Student: How does a nanobody grip a site where aromatic and aliphatic side chains sit among polar groups and the backbone of strands? The target is a DUF3601 domain-containing protein from a Chitinophagaceae bacterium.

Target sequence: MTLQEFSLLPESDKATFVWSGKFQTYRNEEGFTIMLYKVEDFYVEVYYETNTNKRIAFIPIDKARRAELYFEFILN

Starting nanobody: QVQLVETGGGLVQAGGSLRLSCAASGRTSSIKHMAWFRQAPGTEREFVALIIENGLTHYADSVKGRFVISRDNDKNMAYLQMNSLKSEDTAIYYCGATLGPNISEDYLLKQVNYWGQGTQVTVSS

Tutor: It has to match greasy surfaces while satisfying the hydrogen-bonding groups between them. Every structure and outcome here is a computational prediction, untested by experiment. Numbering runs sequentially along each chain, with no antibody scheme, and swaps always refer to the binder.

Student: Would L56V with Y107L improve on the starting design?

Tutor: No, the prediction is a setback. The binder's Leu56, in CDR2, lies against the target's Thr33, Met35, Tyr48 and Asn53, while its Tyr107, in CDR3, meets target Asn76. The variant has no reliable pose, and this round cannot separate the swaps.

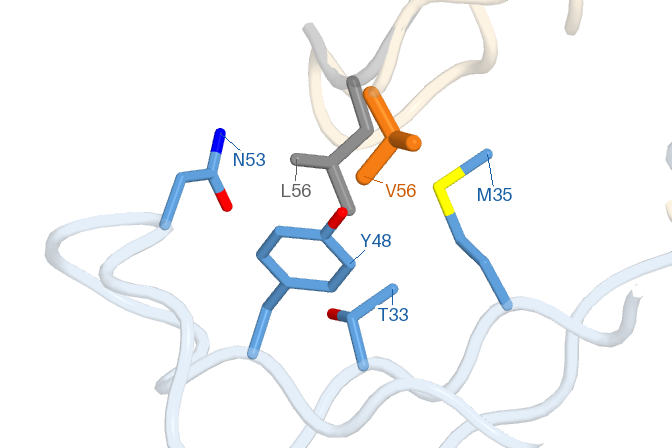
L56V, overlaid on the earlier pose, by target Thr33, Met35, Tyr48 and Asn53, with the old side chain gray, the new orange and the target blue. Dashes in these pictures mark polar contacts in a single prediction; the text counts only contacts that most of the models share.

Student: Is L56A a stronger or weaker binder than the start?

Tutor: Weaker, by prediction, and its placement is uncertain. Alanine's methyl group probably cannot fill the space leucine occupies.

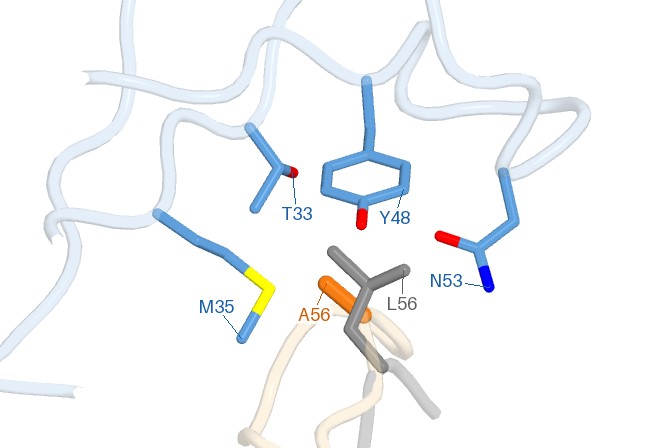
L56A by target Thr33, Met35, Tyr48 and Asn53.

Student: Is H33N harmful or helpful?

Tutor: Helpful, as modelled, so it becomes the current lead. In CDR1, histidine only rests against target Tyr26. Asparagine keeps that contact and adds a hydrogen bond, suggesting that a small amide suits this tyrosine.

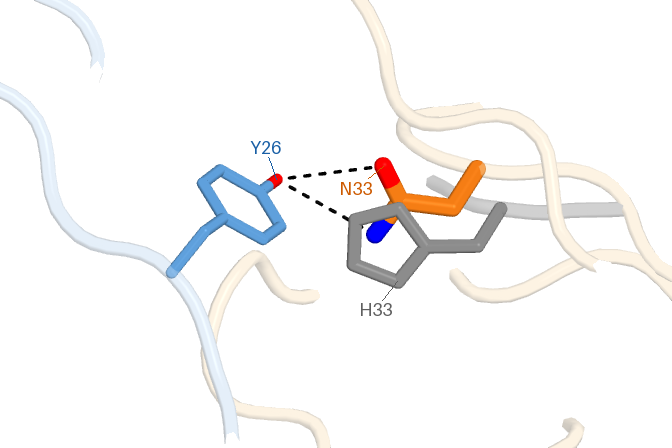
H33N by target Tyr26.

Student: Would L56V alone improve the current lead?

Tutor: No, a computed setback, again without a dependable pose. Valine is hydrophobic too, but shorter and branched nearer the backbone, so it may fall short of the patch around target Met35 and Tyr48.

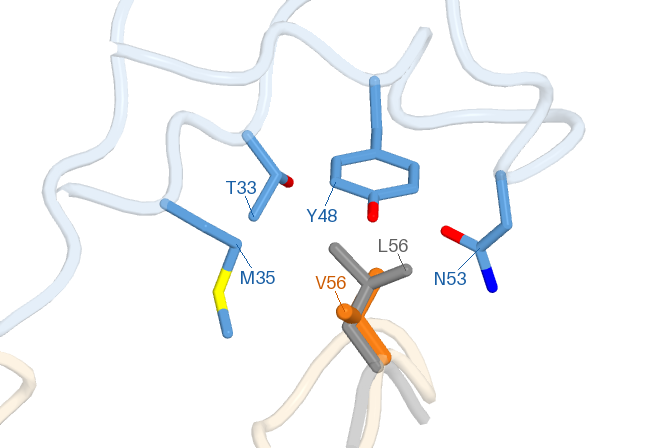
L56V by target Thr33, Met35, Tyr48 and Asn53.

Student: Does P101S make a stronger binder or a weaker one?

Tutor: A stronger one, in the prediction, and it is kept. Both residues touch target Tyr26 from CDR3. Elsewhere, binder Glu53 gains a hydrogen bond to target Asn28, binder Asp106 gains one to target Asn76, and binder Tyr107 reaches target Leu75, although binder Ile103 leaves target Phe23. Removing proline's ring may let the loop settle differently.

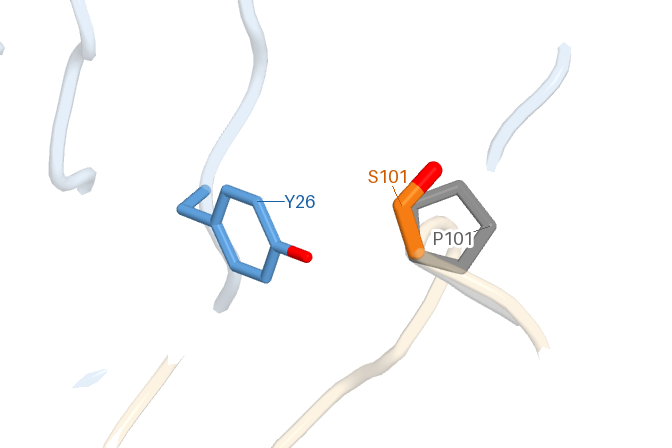
P101S by target Tyr26.

Student: Does L56T help or harm?

Tutor: It is predicted to harm greatly, leaving no trustworthy pose. Threonine has valine's short reach and brings a hydroxyl to a largely greasy patch, a likely double penalty.

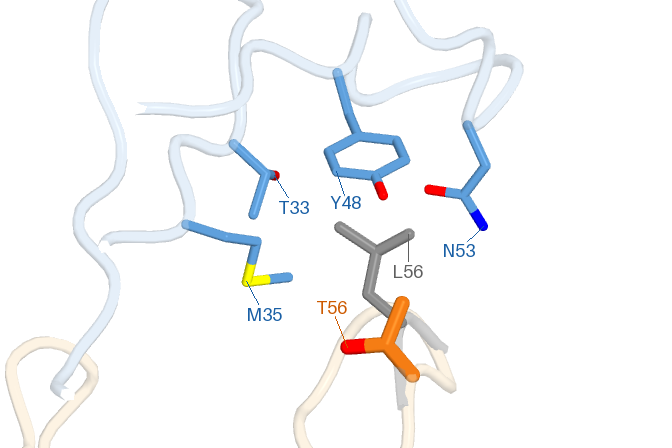
L56T by target Thr33, Met35, Tyr48 and Asn53.

Student: Would N102S with I103V be an improvement?

Tutor: No, a modelled setback. In CDR3, Asn102 lies on target Phe73 and bonds to the backbone of target Glu72, whereas serine only grazes target Thr25 and Asn76. Valine keeps isoleucine's contact with target Tyr26 and adds Phe23, but loses the backbone hydrogen bond to Thr25. Either swap could be responsible.

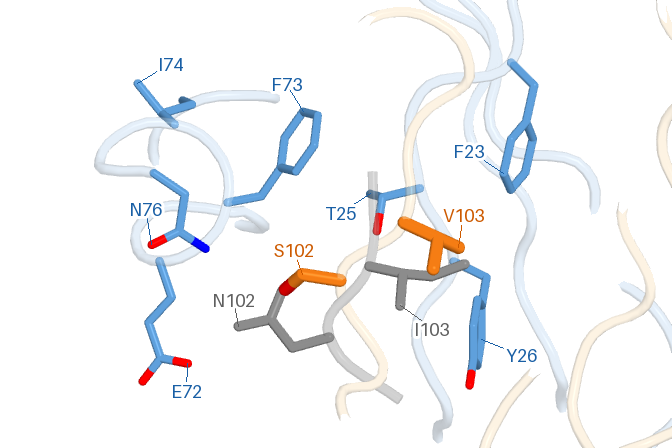
N102S and I103V by target Phe23, Thr25, Tyr26, Glu72 and Phe73.

Student: Is S104T stronger or weaker than the current lead?

Tutor: It is expected to be weaker. Serine, in CDR3, only brushes the target here, while threonine bonds to the backbone of target Ile74 and touches Leu75. Binder Tyr107 loses its own contact with Leu75, but the contacts don't clearly explain the decline.

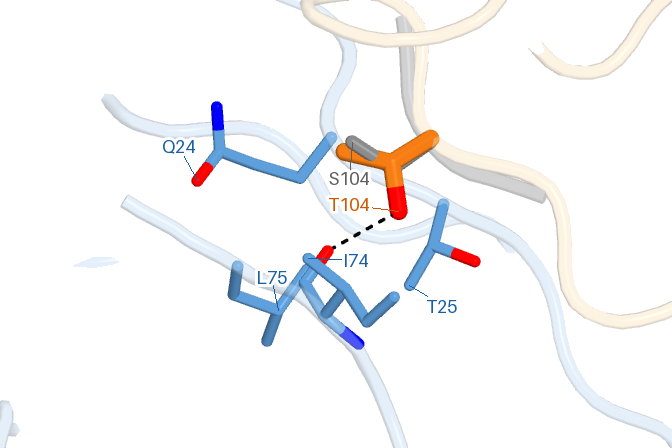
S104T by target Gln24, Thr25, Ile74 and Leu75.

Student: Is E105I harmful or helpful?

Tutor: Helpful, the predictions say, and it joins the current lead. This CDR3 position pairs backbone to backbone with target Gln24. Isoleucine preserves that bond and adds packing against target Phe23 and Gln24, plausibly because a hydrocarbon suits the aromatic ring better than a carboxylate does. The gain comes even though the binder's framework Lys64 lets go of target Trp19.

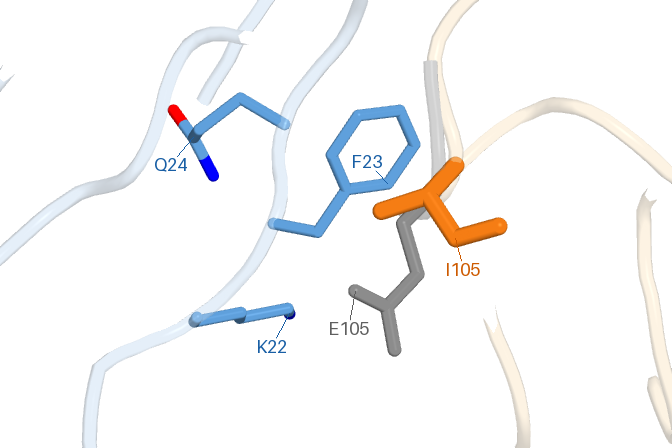
E105I by target Lys22, Phe23 and Gln24.

Student: Would I103V on its own improve things?

Tutor: No, it is a large predicted setback, with no settled pose. Isoleucine lies on target Tyr26 while its backbone bonds to target Thr25. Its extra carbon may help seat the loop.

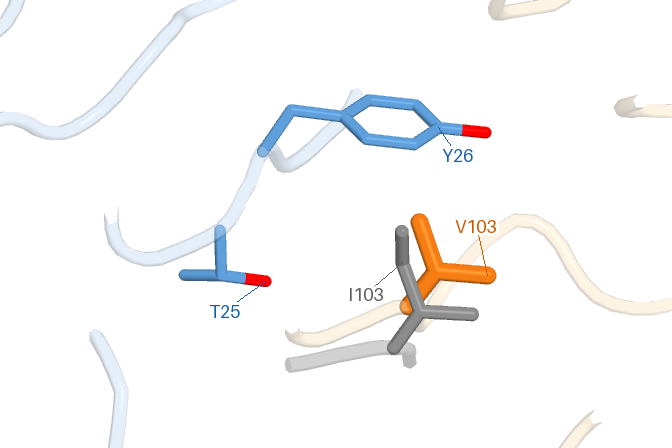
I103V by target Thr25 and Tyr26.

Student: And N102S alone, stronger or weaker?

Tutor: Much weaker, as computed. Serine still meets target Phe73, but binder Ser104 loses the hydrogen bond it now makes to the backbone of target Ile74, and binder Asp106 parts from target Asn76. Asparagine may be supporting the surrounding loop.

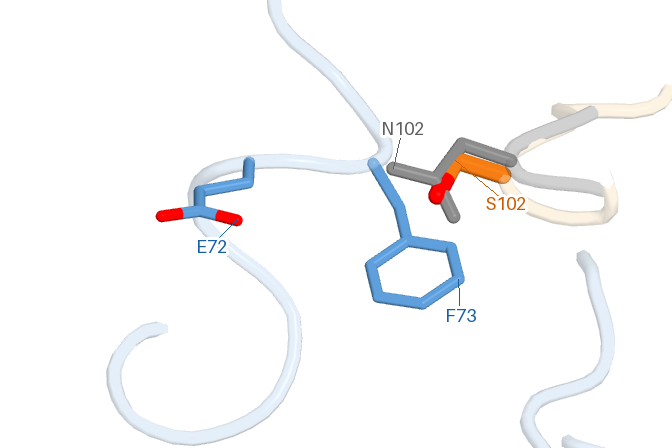
N102S by target Glu72 and Phe73.

Student: Does S104N help or harm?

Tutor: It harms considerably in the model. Serine's bond to the backbone of target Ile74 disappears, and asparagine merely skims target Gln24. Since threonine also fares worse, this spot may have room only for a very small side chain.

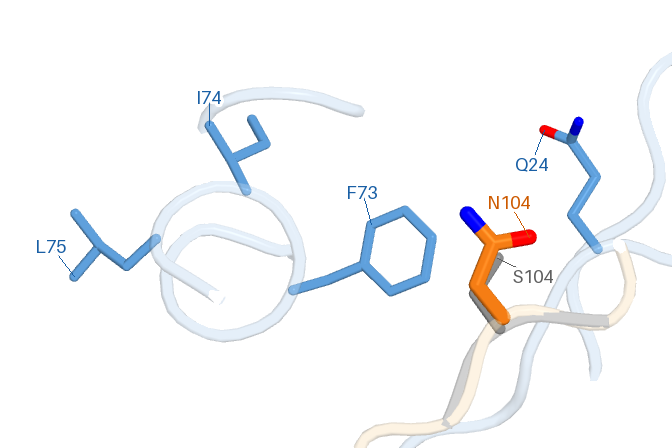
S104N by target Gln24, Phe73, Ile74 and Leu75.

Student: Would N33Y improve the current lead?

Tutor: No, a major setback is predicted. Tyrosine touches target Phe23 and Tyr26 and bonds to Thr25, but gives up asparagine's hydrogen bond to Tyr26. Binder Ile103 also loses Tyr26, so the large ring may crowd it out.

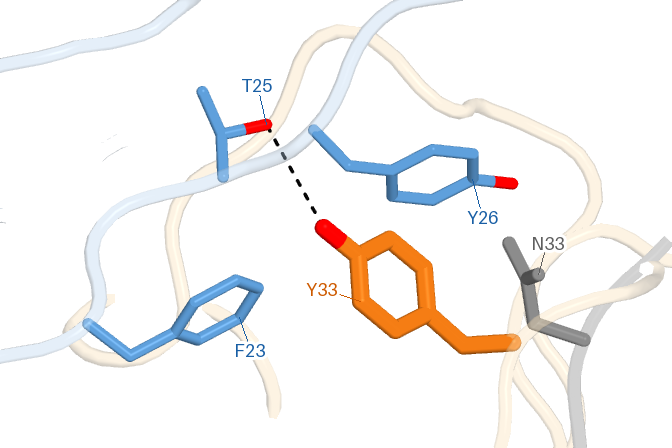
N33Y by target Phe23, Thr25 and Tyr26.

Student: Does L56Y bind more strongly or more weakly?

Tutor: Far more weakly, by prediction. Tyrosine keeps target Met35 and Tyr48 but loses Thr33 and Asn53, and the neighboring binder Asn54 loses its hydrogen bonds to those same residues. New CDR3 contacts evidently don't compensate. With smaller residues also faring worse, leucine's shape seems to matter.

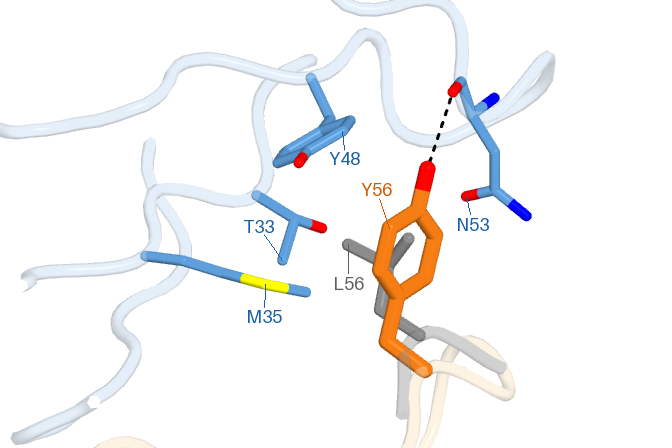
L56Y by target Thr33, Met35, Tyr48 and Asn53.

Student: Is L50Q harmful or helpful?

Tutor: Very harmful, as modelled. Both side chains only glance off target Phe23 from CDR2. Binder Lys64 regains target Trp19, but binder Glu53 and Ile103 stop packing on target Tyr26, and binder Tyr107 loses its bond to target Asn76. A polar group here may unsettle the adjoining loops.

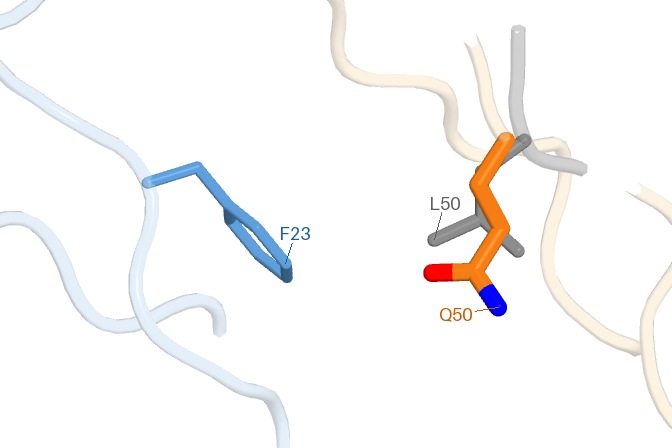
L50Q by target Phe23.

Student: Would I52T with Y107R be an improvement?

Tutor: No, a large computed setback. Threonine, in CDR2, still touches target Tyr26 as isoleucine does. Arginine bonds to the backbone of target Asn76 but lacks tyrosine's packing on target Ile74. Binder Asn54 and Ser104 lose hydrogen bonds to target Asn53 and Ile74, respectively. Neither swap can be singled out.

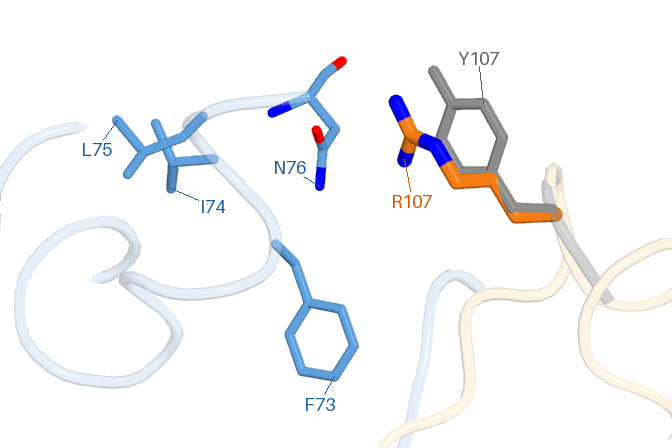
Y107R by target Phe73, Ile74, Leu75 and Asn76.

Student: Is N102G stronger or weaker?

Tutor: It is expected to be much weaker. Glycine all but loses asparagine's contact with target Phe73, and the binder's bonds from Ser104 to target Ile74 and from Tyr107 to target Asn76 vanish. As with serine, a smaller residue seems to leave the loop poorly braced.

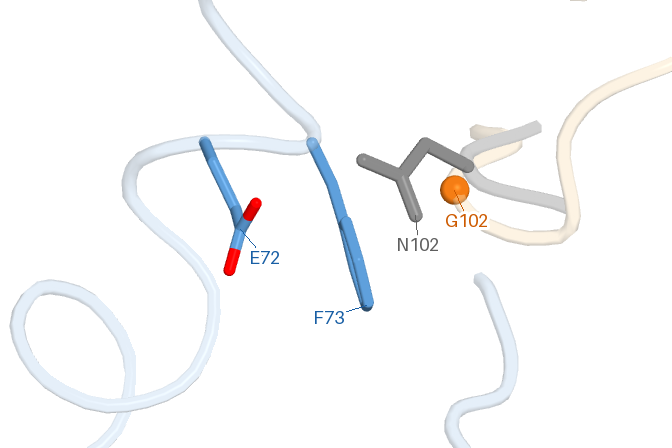
N102G by target Glu72 and Phe73.

Student: Is H58A with L99V harmful or helpful?

Tutor: Helpful, by prediction, and both carry forward. Alanine, in CDR2, touches target Phe23 as histidine does, while position 99, in CDR3, has no lasting target contact either way. Binder Lys64 now rests on target Trp19 and bonds to the backbones of Trp19 and Gly21. Less bulk may allow a closer approach, but neither swap earns the credit alone.

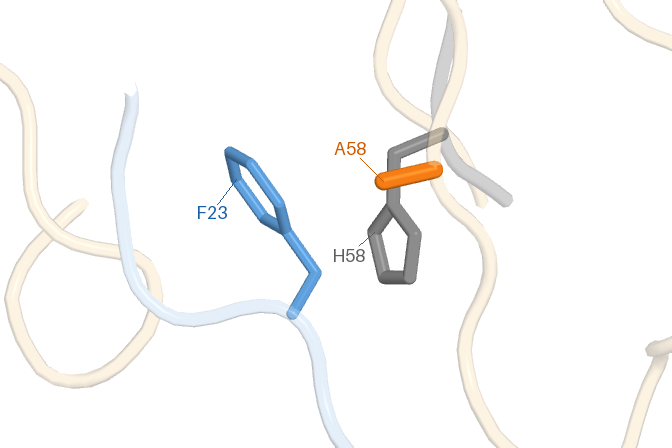
H58A by target Phe23.

Student: Would L50D improve the current lead?

Tutor: No, it is a severe predicted setback, and no convincing pose emerges. Leucine now sits against target Phe23, where a carboxylate would probably pay heavily for shedding water. Glutamine's result likewise points to a need for a nonpolar residue.

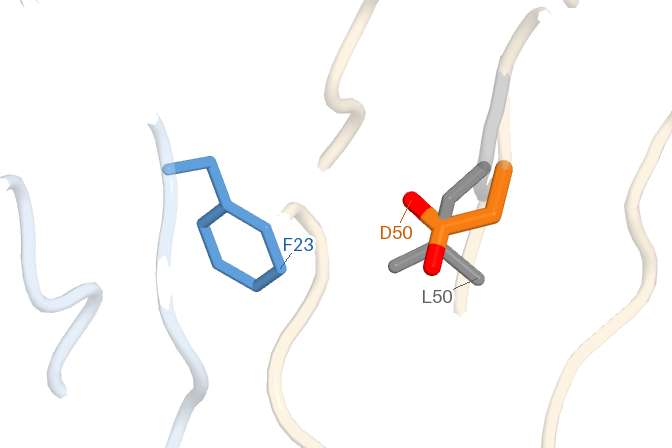
L50D, overlaid on the earlier pose, by target Phe23.

Student: Which design comes out best overall?

Tutor: The one carrying H33N, H58A, L99V, P101S and E105I. It is predicted to bind far better than the start, with a confidently modelled interface.

Final nanobody: QVQLVETGGGLVQAGGSLRLSCAASGRTSSIKNMAWFRQAPGTEREFVALIIENGLTAYADSVKGRFVISRDNDKNMAYLQMNSLKSEDTAIYYCGATVGSNISIDYLLKQVNYWGQGTQVTVSS

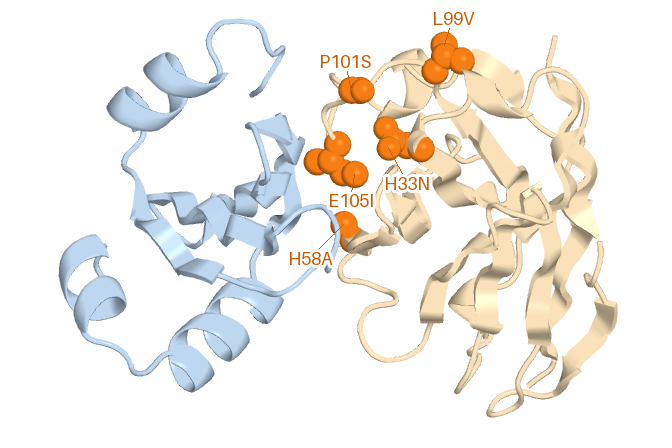
The final complex, with the target pale blue, the binder pale orange and the changed side chains as orange spheres.

Student: So what does this target want from a binder?

Tutor: The predictions favor nonpolar cover for target Phe23, from binder Leu50, Ala58 and Ile105. Target Tyr26 takes a mixture: packing from binder Ile52 and Ile103, and hydrogen bonds from binder Asn33, Glu53 and the Ser101 backbone. The patch around target Met35 and Tyr48 prefers leucine at binder position 56, with Asn54 bonding alongside.

They also favor a CDR3 whose backbone bonds along target Gln24 to Tyr26, with Asn102 on target Phe73 and a small Ser104 by target Ile74. Binder Asp106 forms a salt bridge with target Lys22, binder Tyr107 covers target Ile74 to Asn76, and binder Lys64 reaches target Trp19.

They disfavor polar residues at binder position 50, shorter or aromatic replacements at 56, rings at 33, smaller side chains at 102 and 103, and larger ones at 104. A swap's new contacts are best weighed against what its neighbors lose.